The target is an ABM domain-containing protein from Alphaproteobacteria.

Target sequence: MAIMMISDVAGQSVEGYERVLETVQPHYADAQGFLMHSAHATEGGWRIVEVWESREDAGRFFAQHVAPNLPKGIQPKARFESLHTLVRR

Starting nanobody binder, numbered sequentially along the chain: QVQLQESGGGLVQSGGSLRLSCAASRNISSLMAMGWYRQAPGNQRELVASIMRGFLIDYVDSVKGRFTISRDIAENTVYLQMNSLNPEDTAVYYCKGTHFIGRGSEHYWGKGTQVTVSS

Computed backbone of the complex, before any changes:
Amino acid sequence: MAIMMISDVAGQSVEGYERVLETVQPHYADAQGFLMHSAHATEGGWRIVEVWESREDAGRFFAQHVAPNLPKGIQPKARFESLHTLVRR
Amino acid sequence: QVQLQESGGGLVQSGGSLRLSCAASRNISSLMAMGWYRQAPGNQRELVASIMRGFLIDYVDSVKGRFTISRDIAENTVYLQMNSLNPEDTAVYYCKGTHFIGRGSEHYWGKGTQVTVSS
């Protein structure tokens, strides 16, 4: 059952998000269980919404690729929601 | 091989608080995911809370606002502060650790600690 990860990244800027994405994005092609990455600006920073085949797959990617490359002082707050249905093109 | 040991369970009246601890036998890197699961009689084991590197924190809806997971990396210990307990929180609580190794994972479980909330 697919899972949605919602991360709120307080204080992140468009430039900060793009720098992290540039470093992390090449790893998505080989990431087990990766389905979707999206992101948008919020009043307090940035929100990342990803869909993964499992919580474990998302956690592995975060631990191996995202956490080591976060800018100093940036602490995302994330939660998971189980998806009842996922329809993709 | 990592061994996990829970402590802090017991009997408490409704509305009370308990603090569970989960100590690991070896230094666990900040990359390891740690969490708490619980199993009430007649139910499947369910996630209660998890934490990875202080960033990726998740709670089941029924405990949000009442339970807090935290981690002391120097002590190799994960805590679950449980406030405003009610009888539906009665369960055996298990500590779980996950160690990501390349493309695989190793999972470690504690033996569990009983939490009983009386009405």

All structures and binding outcomes here come from computation, and none has been measured.

The first design makes the replacement L56W in CDR2, which likely favors complex formation. The starting binder has no reliable pose, whereas W56 rests against target M5, G59, F62, A78 and F80. This largely nonpolar patch spans helix and strands, and a broad indole ring plausibly covers it better than leucine. The design becomes the template, the best so far, on which further replacements are made.

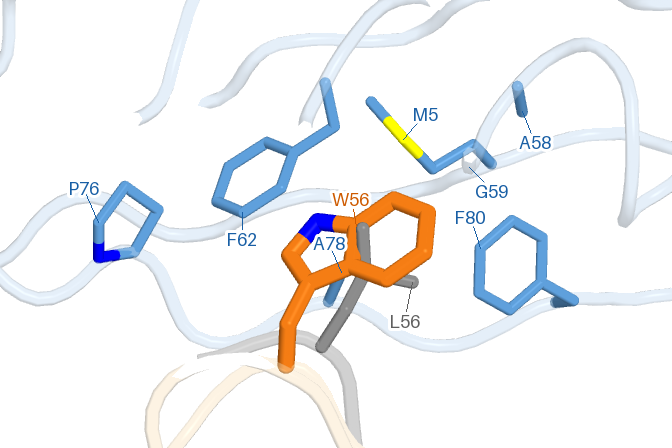
L56W near target M5, F62, A78 and F80, with the old side chain gray, the new one orange and target residues blue. In every panel, a dashed line is a polar contact in that particular model; the text counts only contacts that most of the models share.

The variant with M52L in CDR2 and G102L and R103L in CDR3 is, when modelled, seemingly a much weaker binder. In the template, M52 lies against target G59, F62 and A63, the G102 backbone hydrogen-bonds to target Q64, and R103 grazes target D30, Q32 and R60. The variant has no dependable pose, so the blame cannot be divided, and it is set aside.

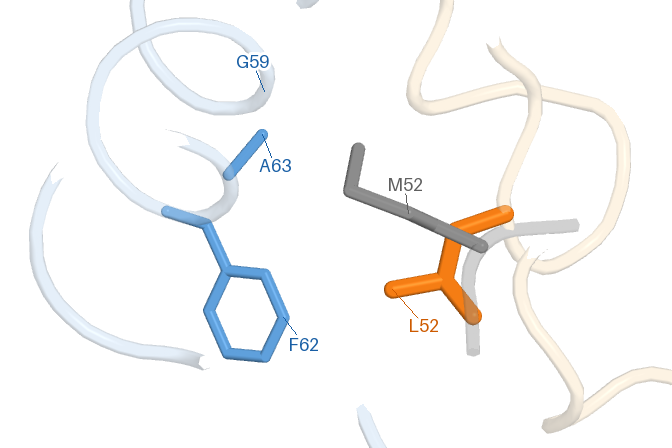
M52L beside target G59, F62 and A63.

For predicted binding, R53Y in CDR2 together with F100L in CDR3 is strongly detrimental. R53 hydrogen-bonds to the backbone of target A67, while F100 covers G59, R60 and A63 on the target helix. Losing either the long hydrogen-bond donor or the flat ring could explain why the model no longer places the binder reliably. The template stays.

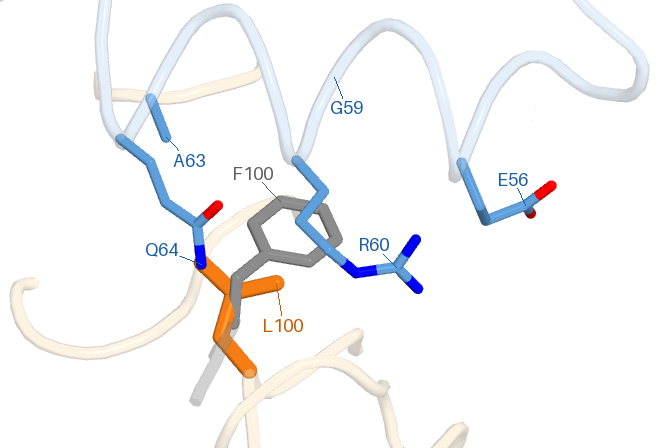
F100L with target G59, R60 and A63.

Carrying G104S in CDR3, the binder is probably no different from the template. Glycine and serine alike only brush target R60. A salt bridge appears between binder K64 and target E81 without evident benefit, and the replacement is not kept.

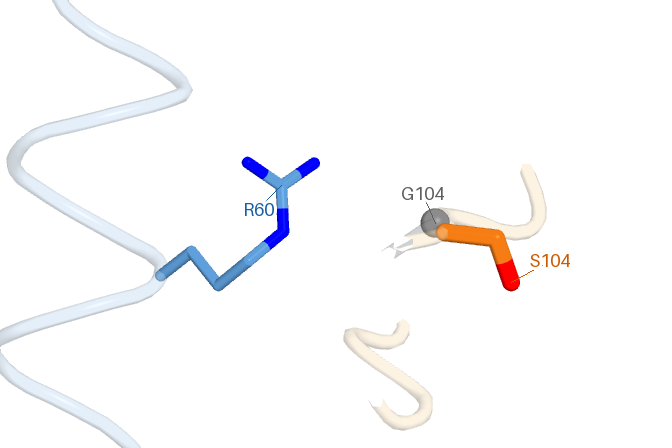
G104S next to target R60.

When H107N is applied in CDR3, contact with the target should weaken. H107 makes only glancing contact with target E56, yet the variant has no trustworthy pose. So small a contact does not explain the result, and histidine stays in the template.

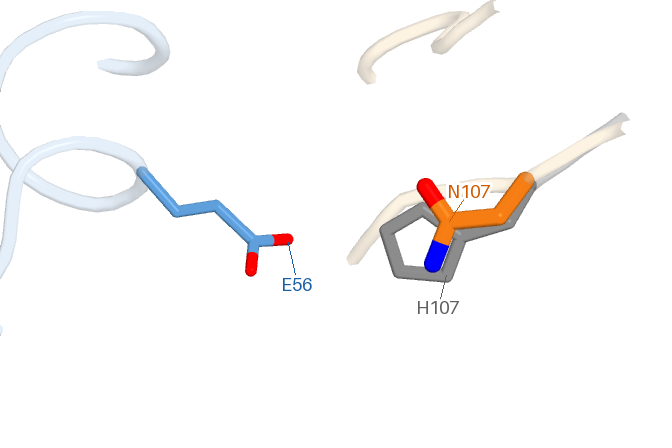
H107N near target E56.

M52V is predicted to leave the binder's hold tighter than the template's. Valine keeps methionine's contacts with target F62 and A63 but gives up G59. Binder M32 and R53 now lie against target A63, and the R53 hydrogen bond moves from the backbone of target A67 to that of A63. A shorter side chain may let its neighbors settle closer to the helix. This design is the new template.

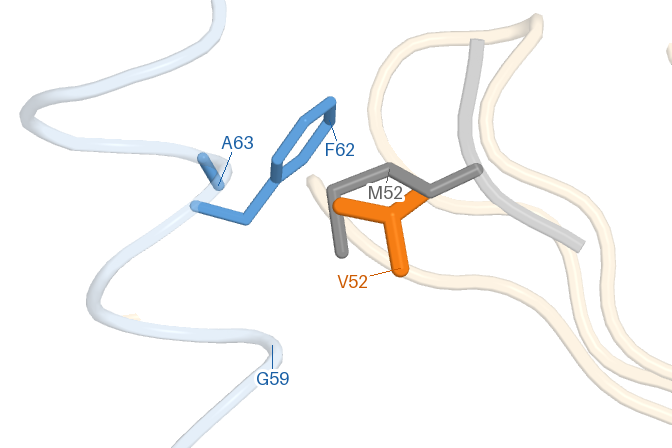
M52V with target G59, F62 and A63.

Combining V52D with I101V and S105Y in CDR3 likely disfavors complex formation strongly. No reliable pose remains. Aspartate puts a charge where valine meets nonpolar target F62 and A63, and tyrosine may be too bulky to reproduce the hydrogen bonds from S105 to target E56 and R60. I101 only skims target Q64. The first two explanations are plausible but cannot be separated, and the design is dropped.

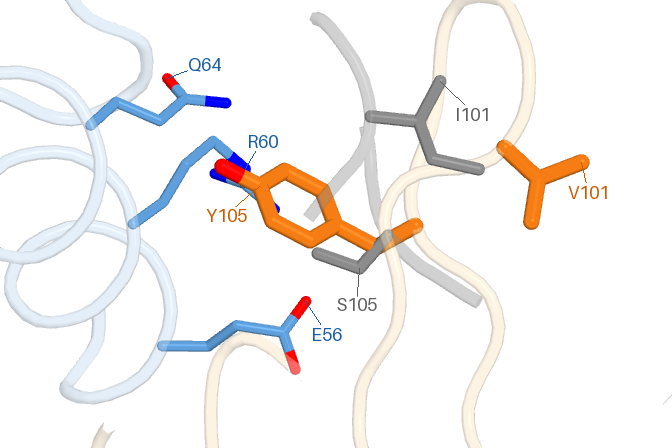
S105Y and I101V, overlaid on the template's pose, with target E56, R60 and Q64.

The variant with L31N and A33Y in CDR1 and F55Y in CDR2, modelled with the target, is seemingly a much stronger binder. Neither L31 nor A33 has a steady contact, but N31 lightly touches target A63, A67 and P68, and Y33 lies on target G59 and R60. Glycine leaves the helix surface open, which should suit a flat ring. Y55 keeps target F62, Q75 and P76 while trading L70 for K77.

The pose also shifts. Binder L47 reaches target E56, the Y59 backbone hydrogen-bonds to target R55, and R53 returns to the target A67 backbone as it and M32 leave A63. This design alone cannot apportion the credit, and all three replacements enter the template.

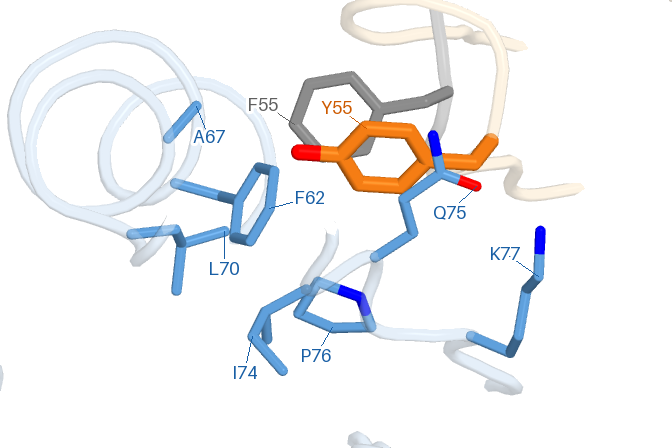
F55Y among target F62, L70, Q75, P76 and K77.

For predicted binding, M32D in CDR1 paired with H107N is beneficial. Neither position touches the target steadily before or after, although the G102 backbone gains a hydrogen bond to target Q64. Any effect is presumably indirect, perhaps through loop shape. H107N alone was unfavorable on an earlier template, so its effect may depend on context, or M32D may outweigh it. Both are carried forward.

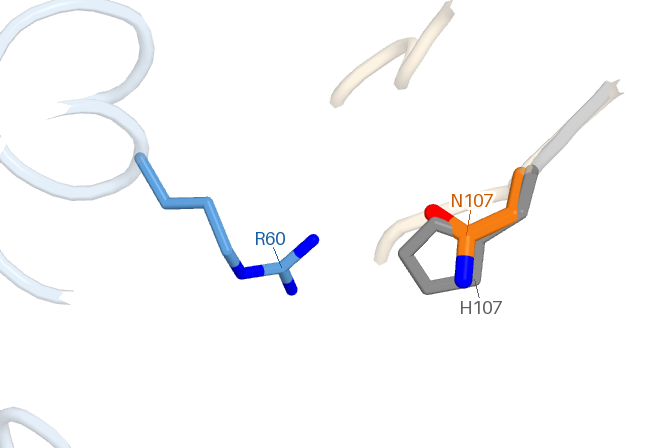
H107N with target R60.

Carrying Y33A and W56L, the binder is probably much weaker than the template. A33 loses the tyrosine's contacts with target G59 and R60. L56 still meets target M5, F62, A78 and F80 and adds R79, but misses G59. Binder L47 and Y59 lose their contacts around target R55 and E56, and new backbone hydrogen bonds from Y55 and I57 to target A78 apparently do not compensate. The template keeps both rings.

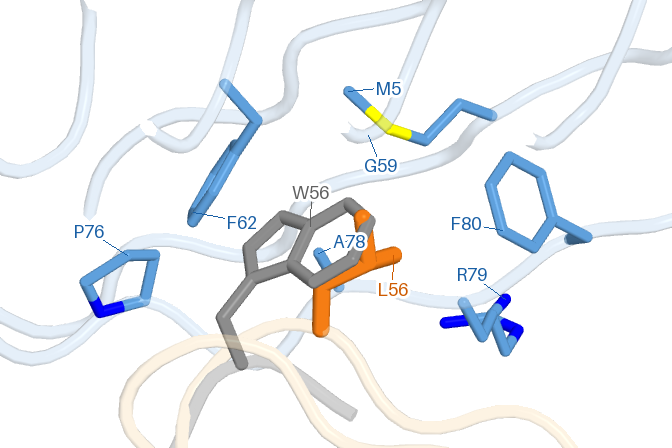
W56L against target M5, F62, A78, R79 and F80.

When V52M is applied, contact with the target should weaken considerably. Methionine adds target G59 to the F62 and A63 that valine touches. However, binder Y33 loses target R60, L47 loses target E56, Y59 loses its bond to target R55, and binder D61 approaches the like charge of target E81. The longer side chain seems to crowd the interface, which fits the earlier gain from shortening it. Valine stays.

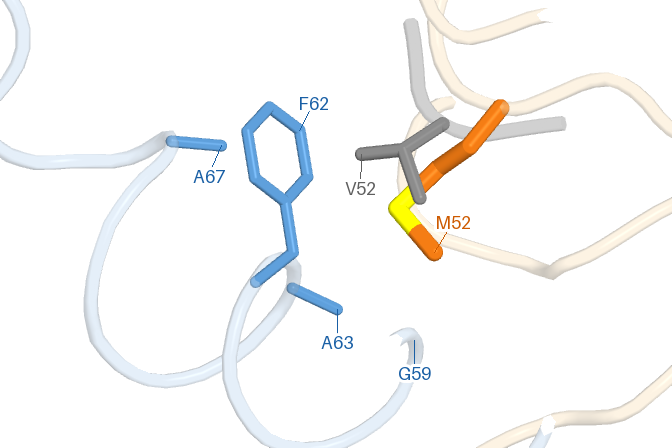
V52M beside target G59, F62, A63 and A67.

Y33A by itself is expected to leave the hold much looser than the template's. Alanine cannot reach target G59 and R60, and the framework loosens too, with L47 leaving target E56 and V60 leaving target R55. Binder F100 moves onto target G59, evidently a poor substitute. This isolates Y33 as an important residue, and it is retained.

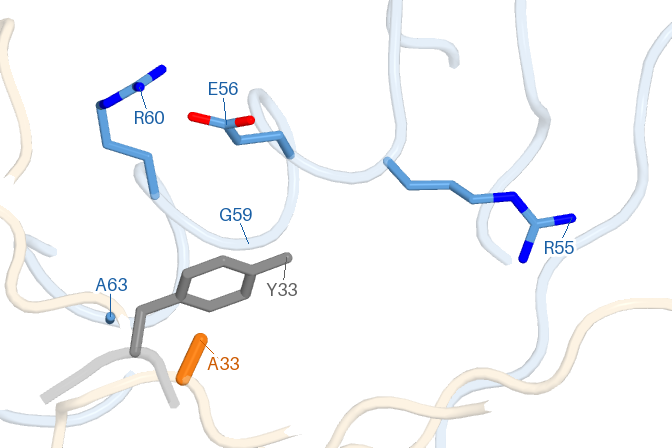
Y33A facing target E56, G59, R60 and A63.

G104I likely leaves complex formation about unaffected. Glycine just grazes target Q64, and isoleucine has no steady contact. Taken with G104S, this suggests a peripheral position where the side chain matters little. The template is unchanged.

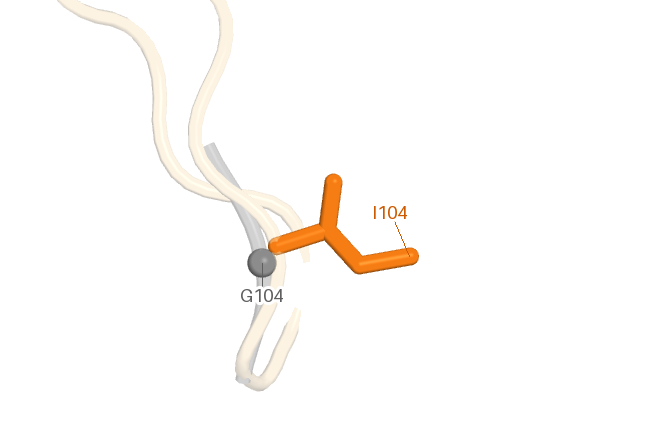
G104I, with no target residue close enough to be drawn.

The R53V variant, modelled in complex with the target, is seemingly a much weaker binder. Valine's side chain cannot donate arginine's hydrogen bond to the target A67 backbone and finds no steady contact. The rest of CDR2 slips: V52 loses target F62, W56 loses target A78, and Y55 moves from target Q75 toward A67 and L70. R53 appears to hold the loop in place, and it stays.

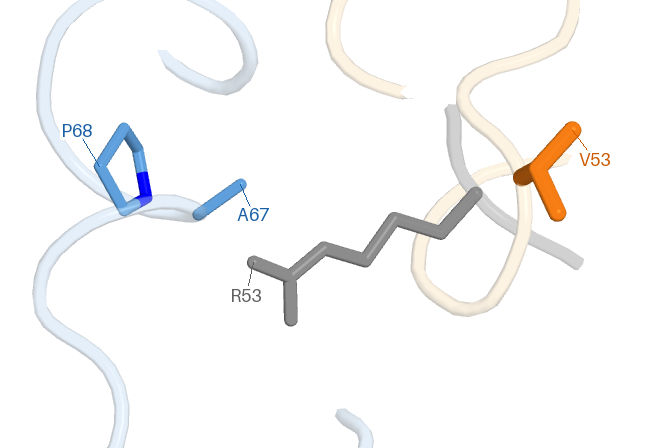
R53V near target A67 and P68.

For predicted binding, Y55K with F100A is highly detrimental. In the template, Y55 lies against target F62, Q75, P76 and K77, and F100 against target R60, A63 and Q64. Lysine brings a positive charge near target K77, and alanine removes most of a packing surface. Either could account for the lack of a credible pose, and neither is kept.

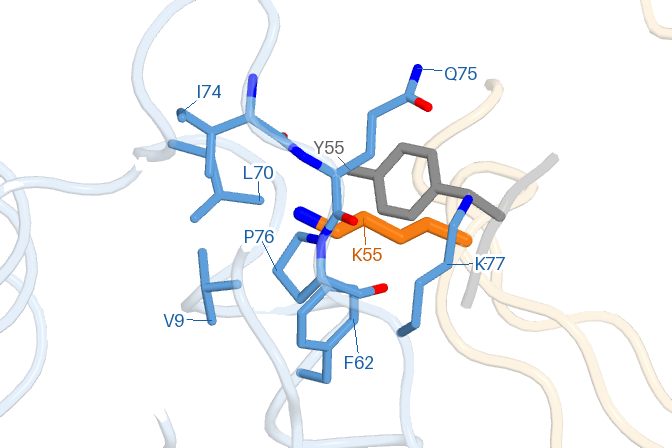
Y55K, overlaid on the template's pose, with target F62, Q75, P76 and K77.

Carrying N31W, D58F in CDR2 and N107Y, the binder is probably far weaker than the template. N31 rests on target P68, D58 lies against target R55 and F80 and forms a salt bridge with R55, and N107 has no steady contact. With the three rings, no pose is convincing. Phenylalanine cannot form the salt bridge, though added bulk elsewhere may matter too. The design is discarded.

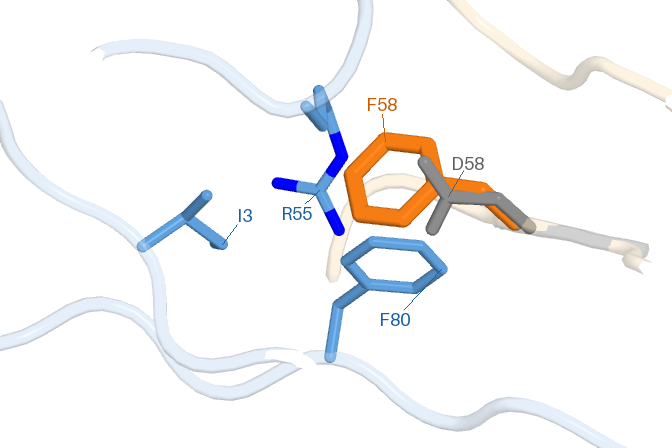
D58F, overlaid on the template's pose, with target I3, R55 and F80.

When D58W, Y59E and F100Y are applied, contact with the target should weaken sharply. W58 still touches target R55 and F80 but has no salt bridge, and E59 only brushes R55, without the earlier backbone hydrogen bond. Binder L47 and V60 also leave that arginine. Y100 keeps the phenylalanine's contacts, so disruption around target R55 is the likelier cause. The template stands.

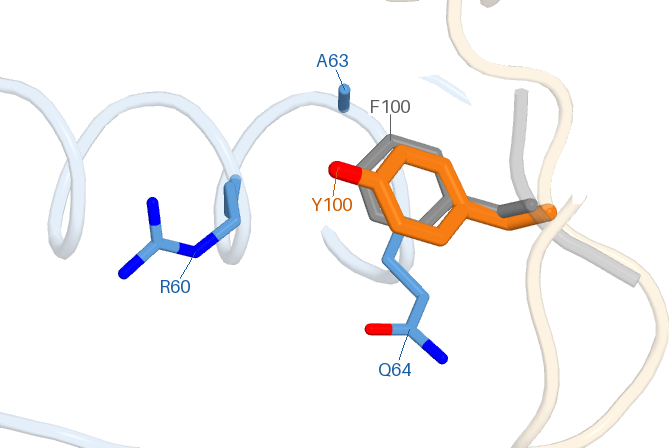
F100Y against target R60, A63 and Q64.

R53V, W56L and D58Y together leave the predicted hold far looser than the template's. V53 touches target A63 and A67 without a hydrogen bond, L56 loses target G59, and Y58 meets target R55 and F80 without a salt bridge. The pose shifts, taking binder Y33 off target G59 and R60. R53V is already costly alone, so this says little about D58Y, and none is kept.

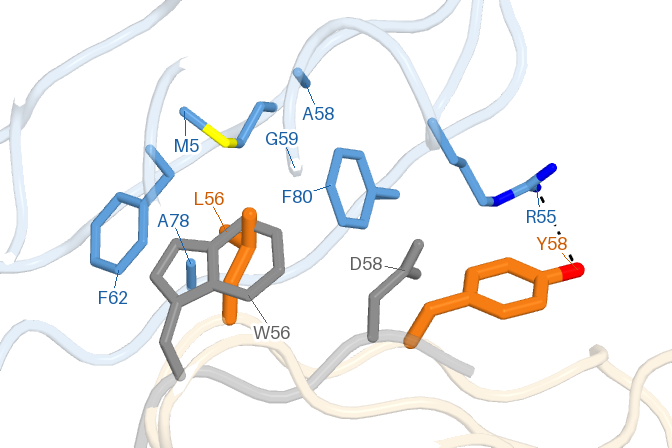
W56L and D58Y with target M5, R55, F62, A78 and F80.

N31S and Y55I, combined with T98V in CDR3, likely disfavor complex formation by a wide margin. S31 leaves target P68 and only grazes A63, while I55 keeps target F62 and Q75 but loses P76 and K77. Binder W56 loses target A78, and G102 loses its bond to target Q64. New contacts from V98 to target R60 and from binder Y37 to target E56 do not appear to make up for this. The smaller side chain at 55 is a plausible but unisolated cause, and the template stays.

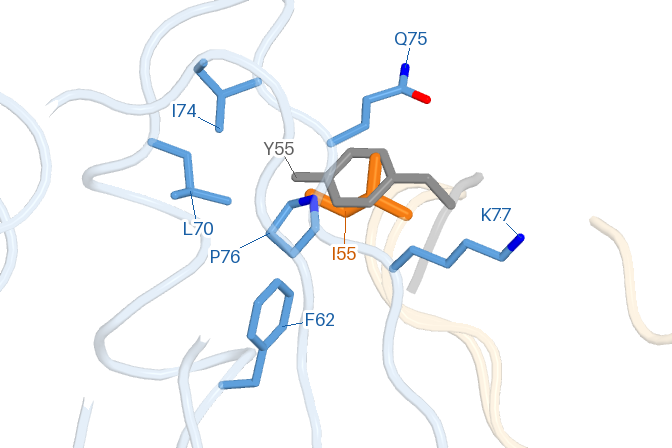
Y55I among target F62, Q75, P76 and K77.

The best design overall carries L31N, M32D, A33Y, M52V, F55Y, L56W and H107N. It is predicted to bind far better than the starting nanobody, with a confidently modelled interface.

Its sequence: QVQLQESGGGLVQSGGSLRLSCAASRNISSNDYMGWYRQAPGNQRELVASIVRGYWIDYVDSVKGRFTISRDIAENTVYLQMNSLNPEDTAVYYCKGTHFIGRGSENYWGKGTQVTVSS

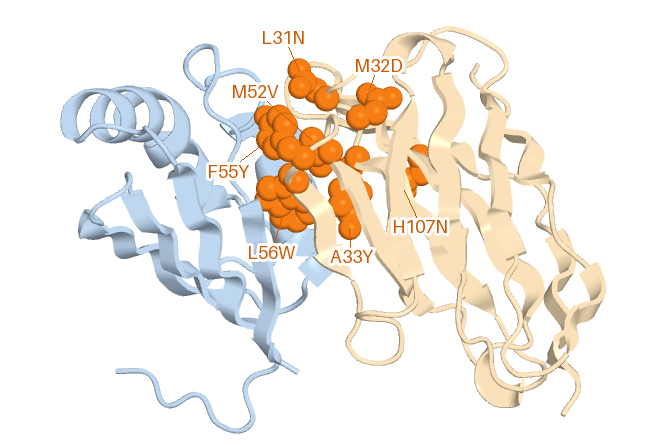
The whole final complex, with the target pale blue, the binder pale orange and side chains that differ from the start as orange spheres.

The predictions favor a binder that covers the target helix from R55 to Q64 and the nonpolar strand surface beside it. Single replacements give the firmest guidance: tryptophan at binder position 56 for the patch around target M5, F62 and F80, tyrosine at 33 over target G59 and R60, a compact valine at 52 against target F62 and A63, and arginine at 53 to hydrogen-bond to the target A67 backbone.

Combined replacements suggest, less firmly, keeping aromatic rings at binder 55, by target F62 and P76, and at 100, by target R60, A63 and Q64. They also favor aspartate at 58 to pair with target R55, which binder L47, V60 and the Y59 backbone help surround. At the edges, binder N31 meets target P68, the G102 backbone bonds to target Q64, and R103 forms a salt bridge with target D30. Binder position 104 tolerates both serine and isoleucine.

The models argue against shrinking the rings at 33 and 56, lengthening or charging position 52, removing the hydrogen-bond donor at 53, and probably exchanging the charge at 58 for aromatic bulk. An added local contact brings no predicted gain when it comes at the cost of the rest of the interface.